The starting design was an antibody Fv that lay across helices and strands of AseR, an HTH-type transcriptional repressor from Actinomycetota.

Target: MATTLHVTDITASAVACCAPLVKEPMTQVDAEKVATTLKALADPARLRLLSIVAASQDQEACVCDLIEPIGLSQPTVSHHLRVLTQAGFLSRSKRGTWAYYRLQPDALAAVTTLLSI

Starting design: VH: QVQLQESGPGLVKPSETLSLTCTVSGYSISDGYLWGWIRQPPGKGLEWIGSILHSRRATYNPSLKTRVTISVDTSKNQFSLKLSSVTAADTAVYYCARFPFYFDFEDDDDDDDFGIWGQGTMVTVSS VL: QSALTQPPSASGSPGQSVTISCTGTSSDDEDHFDVSWYQQHPGKAPKLMIYENTKRASGVPDRFSGSKSGNTASLTVSGLQAEDEADYYCSSWIAKNILVFGGGTKLTVL

Modelled complex:
Amino acid sequence: MATTLHVTDITASAVACCAPLVKEPMTQVDAEKVATTLKALADPARLRLLSIVAASQDQEACVCDLIEPIGLSQPTVSHHLRVLTQAGFLSRSKRGTWAYYRLQPDALAAVTTLLSI
Amino acid sequence: QVQLQESGPGLVKPSETLSLTCTVSGYSISDGYLWGWIRQPPGKGLEWIGSILHSRRATYNPSLKTRVTISVDTSKNQFSLKLSSVTAADTAVYYCARFPFYFDFEDDDDDDDFGIWGQGTMVTVSS
Amino acid sequence: QSALTQPPSASGSPGQSVTISCTGTSSDDEDHFDVSWYQQHPGKAPKLMIYENTKRASGVPDRFSGSKSGNTASLTVSGLQAEDEADYYCSSWIAKNILVFGGGTKLTVL
């Protein structure tokens, strides 16, 4: 049974393709979308940010808890969080003046399914 | 509408501790932003001393880190500076300030209240 | 080490435009160089003029504009007026949540 994983559409379904590589060939359009999504993960700072958010209570972290562990400037951390959010791996919400970032596990699951052998 | 006001002694003896308080009105210090201290020796440029988030995560200028403490008193809506073992080189105008917290929400940074400084207080270190 | 370099002085006549530069020295992250600009008149606290490279703070005239190219930010004051005579500082957050200021530029209106 082929199960199509559907990720909640945050950025026009940039992560919608979930079939494993060994099950069927990708179209060129799907390969381009998947490559953009994978590029969002291909950075040490972004992987560290994801891991911190994933390890946080409820898989959600205040931006105030993300800056110090990474050790980069505030604009650089903000850039990385935007890339992850636009790729669908994080969602952002505001509580008062504080930004919170929540992990989107369906987006990671889609990547894991794609790469399964 | 948001105002910051420095208070503390204007004269401090060498080797003692410089202690200043910033009183914030018109905004709660627990609602975000970075709160910090800057100094300016007479005729010289601006030097950042340190900043603190509401959660008490203070970051300090490495050149001062061993002598400086910034703390928050949320019940009084104040934050403070202690600079130990002062010398004549610590003579300066001291400012407290609220800095922008640089994280991009669409158009939520248009509230006009970031980058606000107190009027400054002159502290002279002299025996 | 400040990591932000400004010219020590700049000058112009009334009605002219003057540009003050602010160059970072240690960042390879060109897309994340975000600069604020402060104006300071003698005896006064600094006043925020520009933030996030290009955004004017509330109440700042549109003759003040900010820009960035690579590792250099610029403040341009057009239609120069006598009250623009002041010290101008750039600032930026760098790694480890450290705030740095440039050395300042004294703007003289001739």

All structures were computed, and changes in binding reflect how a prediction model scored each interface, not measurements. Numbering is sequential along each chain. Binder residues are marked VH or VL, and unmarked residues belong to AseR.

CDR-H3 formed the core. VH F101 and VH F103 shared a hydrophobic patch at V63 and I67, VH Y102 lay against Q74 and P75, and VH F105 covered the strands beside a salt bridge from VH D108 to K94. The VL loops met the stretch from G71 to H79.

The first variant carried VH D31A/F101Y/Y102V/F105S, replacing three core aromatics and an aspartate that had a backbone hydrogen bond to T97. Predicted affinity fell, and the starting design remained the current lead. VH Y101 still covered V63 and I67, but the three smaller residues only grazed the target, suggesting that too much packing had been surrendered.

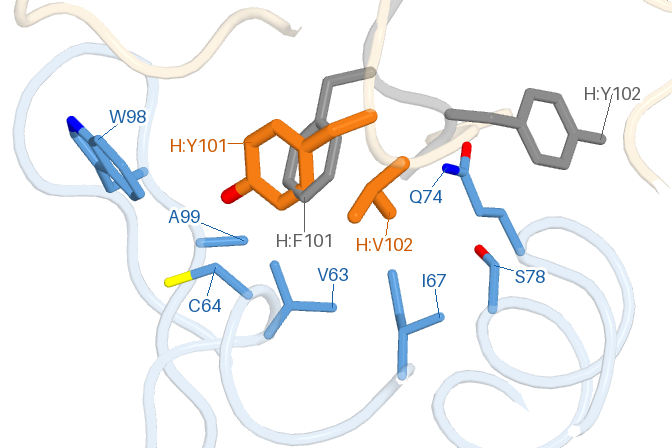
VH F101Y/Y102V is shown near V63, I67, Q74 and W98, with old side chains gray, new ones orange and target residues blue. These views use one predicted model apiece and draw its polar contacts as dashes; the description keeps to bonds found in a majority of the models.

The next variant combined VH S30T/R57Y with VL H32F/K96N. The old VH residues had brushed W98 and E68, VL H32 had rested on P75, T76 and H79, and VL K96 had bonded to G71, backbone to backbone. The variant was superior by the score and became the current lead. VH T30 and VL F32 gained backbone hydrogen bonds to W98 and T76, respectively, while VH Y57 met C64 and bonded to D65. Added polar contacts on both chains probably helped, although no replacement was isolated.

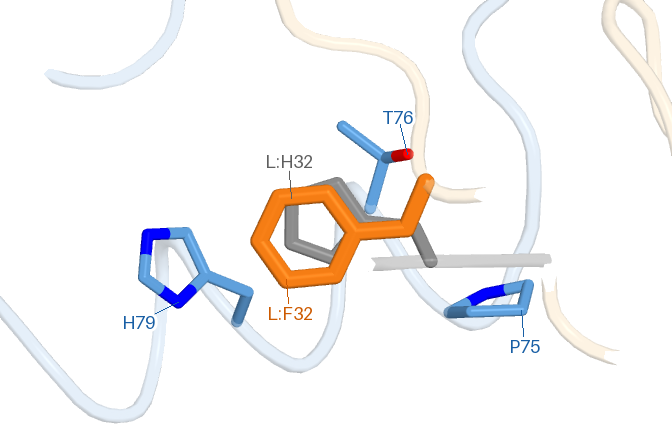
VL H32F is shown with P75, T76 and H79.

VH D31E/L34I/Y57F came with VL D31E. Beforehand, VH D31 had touched T97, VH L34 had skimmed Q74, VH Y57 had engaged C64 and D65, and VL D31 had bonded to S73 and T76. Predicted affinity was essentially unchanged, and the current lead stayed. Both glutamates made hydrogen bonds and VH I34 settled against Q74, but VH F57, lacking a hydroxyl, lost the bond to D65. Gains and losses may have cancelled.

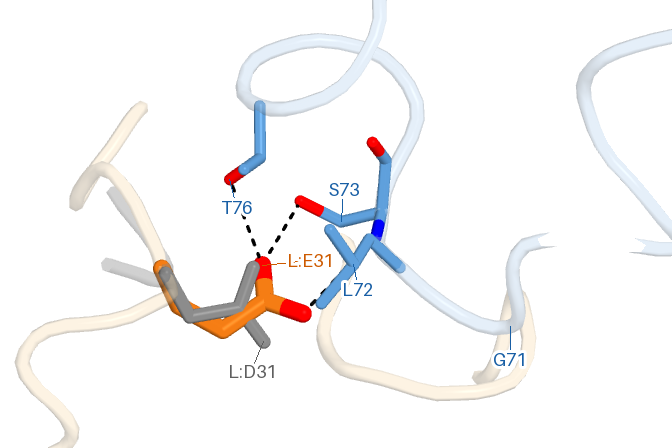
VL D31E is shown beside G71, L72, S73 and T76.

VH G32R/F101I replaced a glycine whose backbone bonded to T97 and a ring lying on I67 and W98. This variant was predicted to bind more weakly. VH R32 approached the like charge of K94, and VH I101 kept W98 but not I67. Either repulsion or thinner packing could have been responsible.

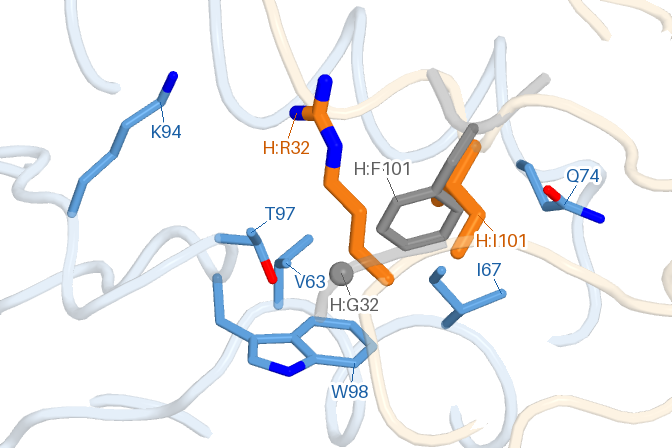
VH G32R/F101I is shown among I67, K94, T97 and W98.

VH L34F was then joined to VL N53S/I94L/N96R. VH L34 and VL I94 had only skirted Q74 and S73, VL N53 had no stable contact, and VL N96 held the backbone bond to G71. Predicted affinity rose, and all four replacements were carried forward. VH F34 now pressed against Q74, plausibly because its ring reached farther than leucine, and VH Y57 shifted from C64 and D65 to E68. Contacts at the VL sites were unchanged, leaving any contribution from them unexplained.

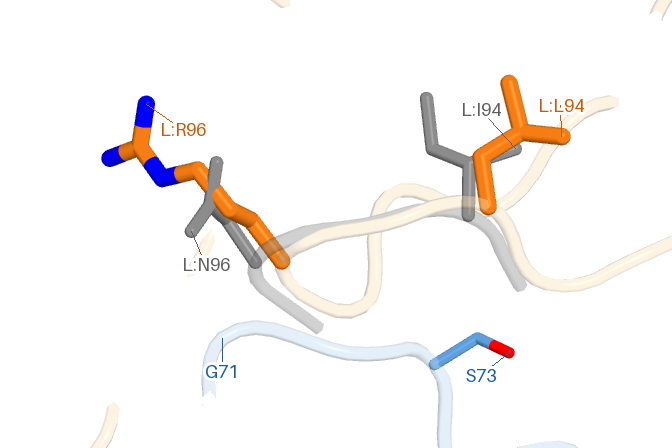
VL I94L/N96R is shown near G71 and S73.

VH D31G with VL R96N altered residues that had contacted T97 and G71, respectively. The pair underperformed the current lead in silico. Both new residues made only glancing contact, and the backbone bond to G71 disappeared, as did the salt bridge from VH D108 to K94. The cost may thus have extended beyond the replaced sites.

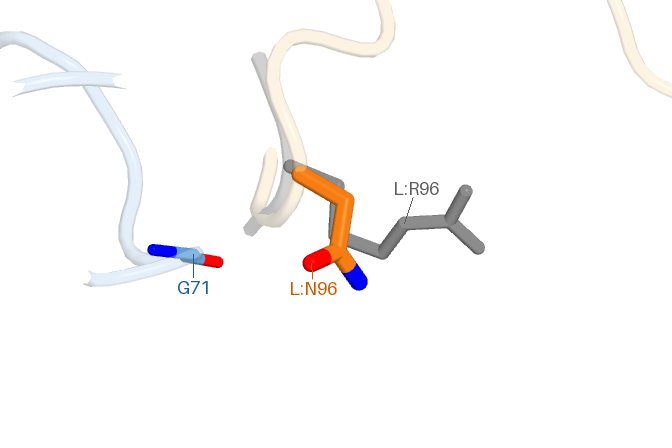
VL R96N is shown next to G71.

VH T30S/F34L/Y57R with VL R96K restored starting residues at positions then touching W98, Q74, E68 and G71, in that order. The result was inferior by the score. VH R57 formed a salt bridge with E68 and VL K96 kept its backbone bond, but VH S30 and VH L34 scarcely reached the target. The new charge pair apparently could not offset these losses and that of the bridge to K94.

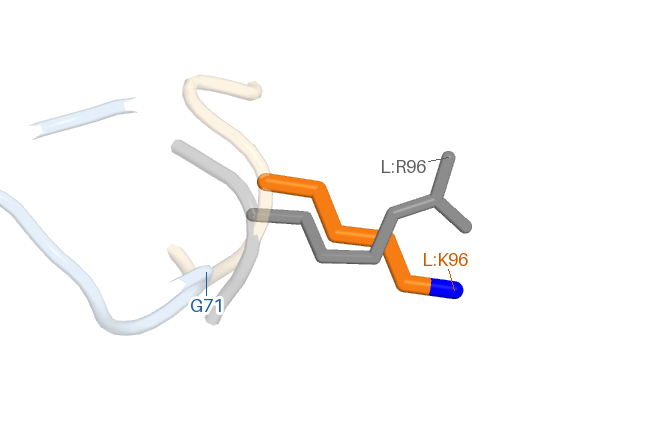
VL R96K is shown next to G71.

Another variant paired VH Y57R/Y102F with VL L94I/A95S. VH Y57 had leaned on E68 and VH Y102 on Q74, P75 and S78, while the VL residues lay loosely near S73. Predicted affinity fell steeply. Although VH R57 again paired with E68, VH F102 lost the S78 contact and a backbone bond to Q74, and VH F103 left I67 and V77. Removing a hydroxyl may have unsettled CDR-H3, though the other replacements could have contributed.

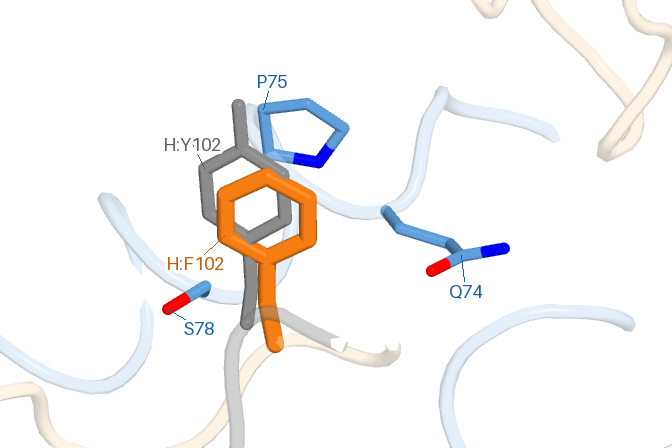
VH Y102F is shown with Q74, P75 and S78.

VH D31T/F101L was combined with VL E30K/F32E. VH D31 had touched T97, VH F101 had spanned I67, Q74 and W98, VL E30 had been peripheral, and VL F32 had covered T76 and H79. Weaker binding was predicted. VL E32 preserved its predecessor's contacts, but VH T31 and VH L101 hardly met the target and VL K30 found no lasting partner. As with isoleucine earlier, an aliphatic side chain seemed a poor substitute for the VH F101 ring.

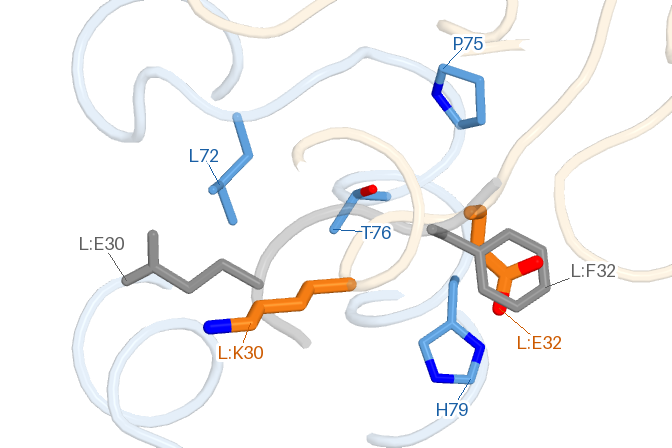
VL E30K/F32E is shown near L72, P75, T76 and H79.

VH F103D with VL R96N replaced a ring nestled among V63, I67, V77, S78 and L81, and the arginine bonded to G71. The score was about level, so the current lead was retained. VH D103 formed a salt bridge with R92, VL N96 kept the G71 bond, and hydrogen bonds to D65 and S78 appeared elsewhere. These polar gains perhaps compensated for the lost hydrophobic packing.

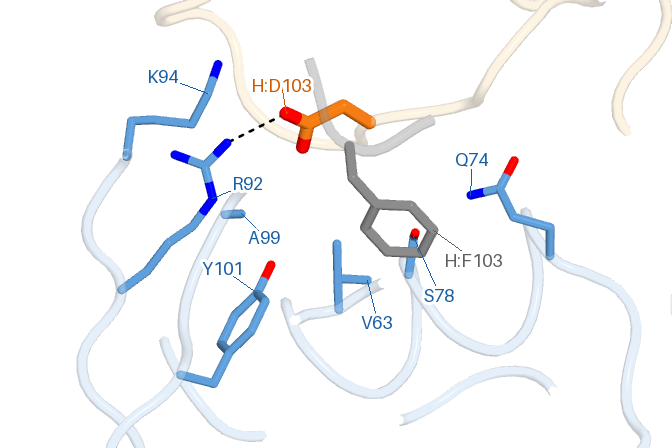
VH F103D is shown among V63, Q74, S78 and R92.

VH F101Y/Y102R/F103Q/F105V changed the four aromatics that together stretched from the helices at I67 and Q74 to the strands at R92 and W98. It underperformed severely in silico, and no reliable pose emerged. New contacts could not be assigned, but the rings probably served collectively to seat the loop.

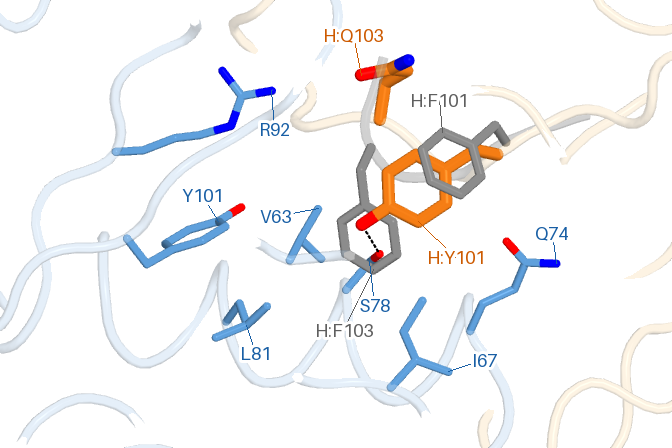
VH F101Y/F103Q is shown with V63, I67, L81 and R92.

VH D31G with VL E30G removed two acidic side chains, one resting on T97 and the other grazing L72, T76 and H80. The variant was predicted to bind more tightly and became the current lead. The glycines made little contact, while VH Y57 gained I67. Reduced charge or freer loops might have helped, but the contacts explained little. Since VH D31G had also appeared in an inferior variant, it could not be credited alone.

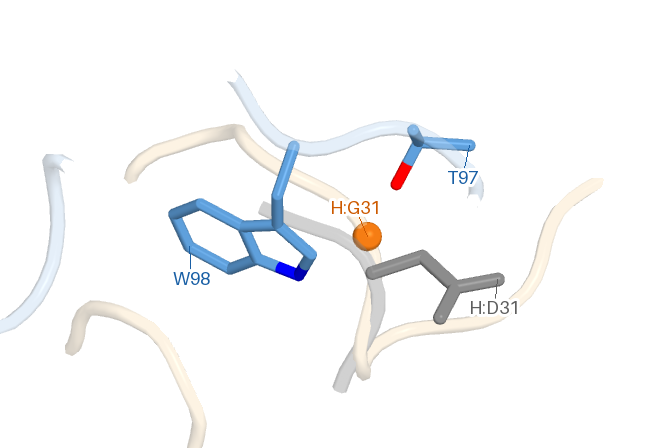
VH D31G is shown beside T97 and W98.

VH H54L was tried with VL D31T/L94A/N97L. VH H54 had lain against C64 and W98, VL N97 had bonded to the backbone of L72 and Q74, and the other two had made marginal contact near S73. The variant was far inferior by the score and could not be placed with confidence. Leucine cannot reproduce an amide's hydrogen bonds, which offered one possible cause among several.

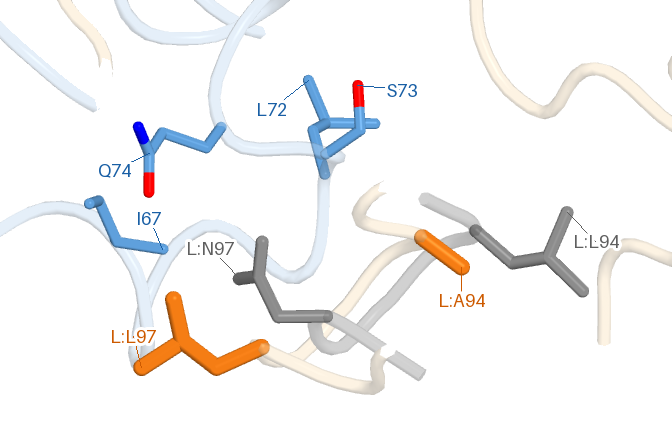
VL L94A/N97L is shown near I67, L72, S73 and Q74.

VH R56K/F105L exchanged an arginine paired with D65 and the ring covering R92, S93, K94 and A99. Predicted affinity declined. VH K56 maintained the salt bridge, whereas VH L105 had no persistent contact, making lost packing on the strands the likelier cause.

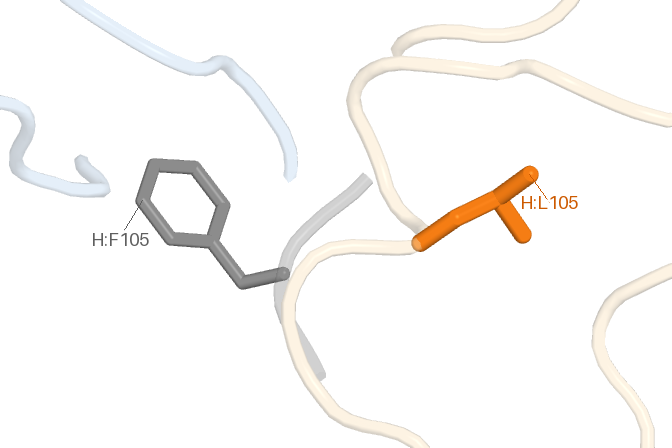
VH F105L is shown with the old binder overlaid on the new pose and no target residue near enough to draw.

VH G32Y accompanied VL W93I/L94T/R96E. VH G32 and VL R96 had made backbone bonds to T97 and G71, VL W93 had covered Q74 and P75, and VL L94 had brushed S73. Much weaker binding was predicted, with no dependable pose. Crowding at the glycine site, loss of the indole and charge reversal were all plausible causes that could not be separated.

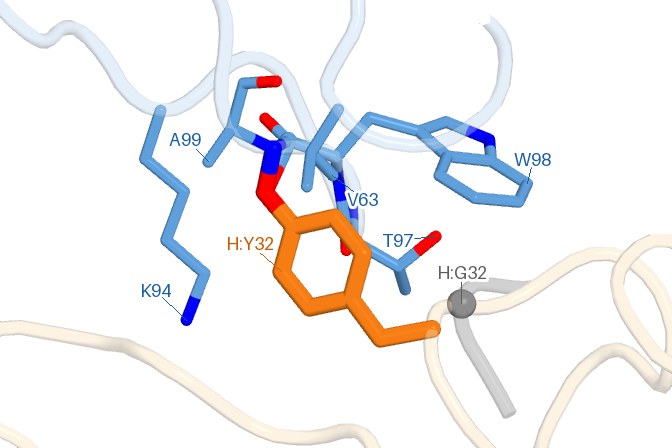
VH G32Y is shown among V63, K94, T97, W98 and A99.

VH F103D/D104G replaced two residues with backbone bonds to R92, the first also filling the patch around V63, I67 and V77. It underperformed the current lead by a wide margin in silico. VH D103 again paired with R92, but VH G104 bonded to R82, and VH F105 left S93 and gained R82 and T85. Because VH F103D had been tolerated in another setting, the glycine may have let the loop slip once its hydrophobic anchor was gone.

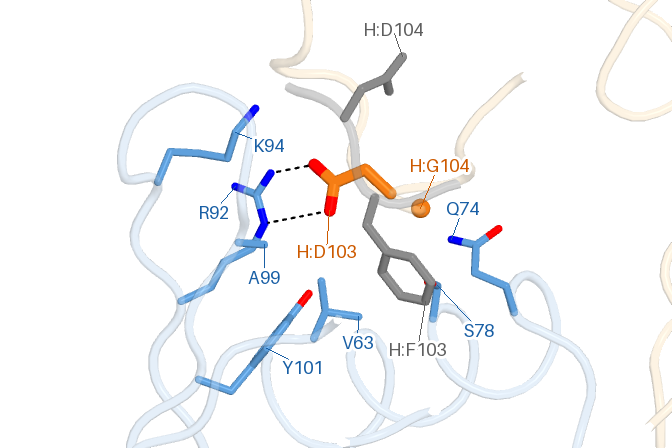
VH F103D/D104G is shown with V63, S78, R92 and K94.

The best design therefore carried VH S30T/D31G/L34F/R57Y and VL E30G/H32F/N53S/I94L/K96R. It was predicted to bind far more tightly than the starting design, with moderate confidence in the modelled interface.

Final design: VH: QVQLQESGPGLVKPSETLSLTCTVSGYSITGGYFWGWIRQPPGKGLEWIGSILHSRYATYNPSLKTRVTISVDTSKNQFSLKLSSVTAADTAVYYCARFPFYFDFEDDDDDDDFGIWGQGTMVTVSS VL: QSALTQPPSASGSPGQSVTISCTGTSSDDGDFFDVSWYQQHPGKAPKLMIYESTKRASGVPDRFSGSKSGNTASLTVSGLQAEDEADYYCSSWLARNILVFGGGTKLTVL

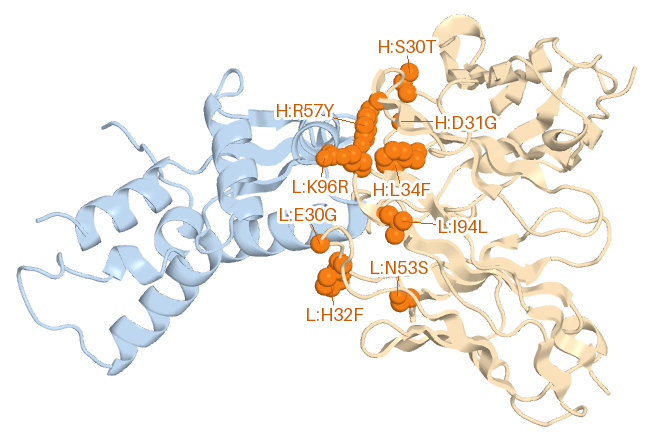
The final complex is shown with AseR pale blue, the binder pale orange and side chains that differ from the start as orange spheres.

Overall, the predictions favored an aromatic CDR-H3: VH F101 against Q74 and W98, VH Y102 along Q74, P75 and S78, VH F103 in the hydrophobic patch, and VH F105 on the strands. Around this core they favored further rings at Q74 and P75 (VH F34, VL F32 and VL W93), backbone bonds through VH T30, VH G32 and VL R96, an amide at VL N97, and complementary charges facing D65 and K94. Since replacements came in groups, these preferences remained inferences. The changes to avoid were shrinking the core aromatics, putting bulk or positive charge at VH G32, and stripping away the hydrogen bonds around Q74.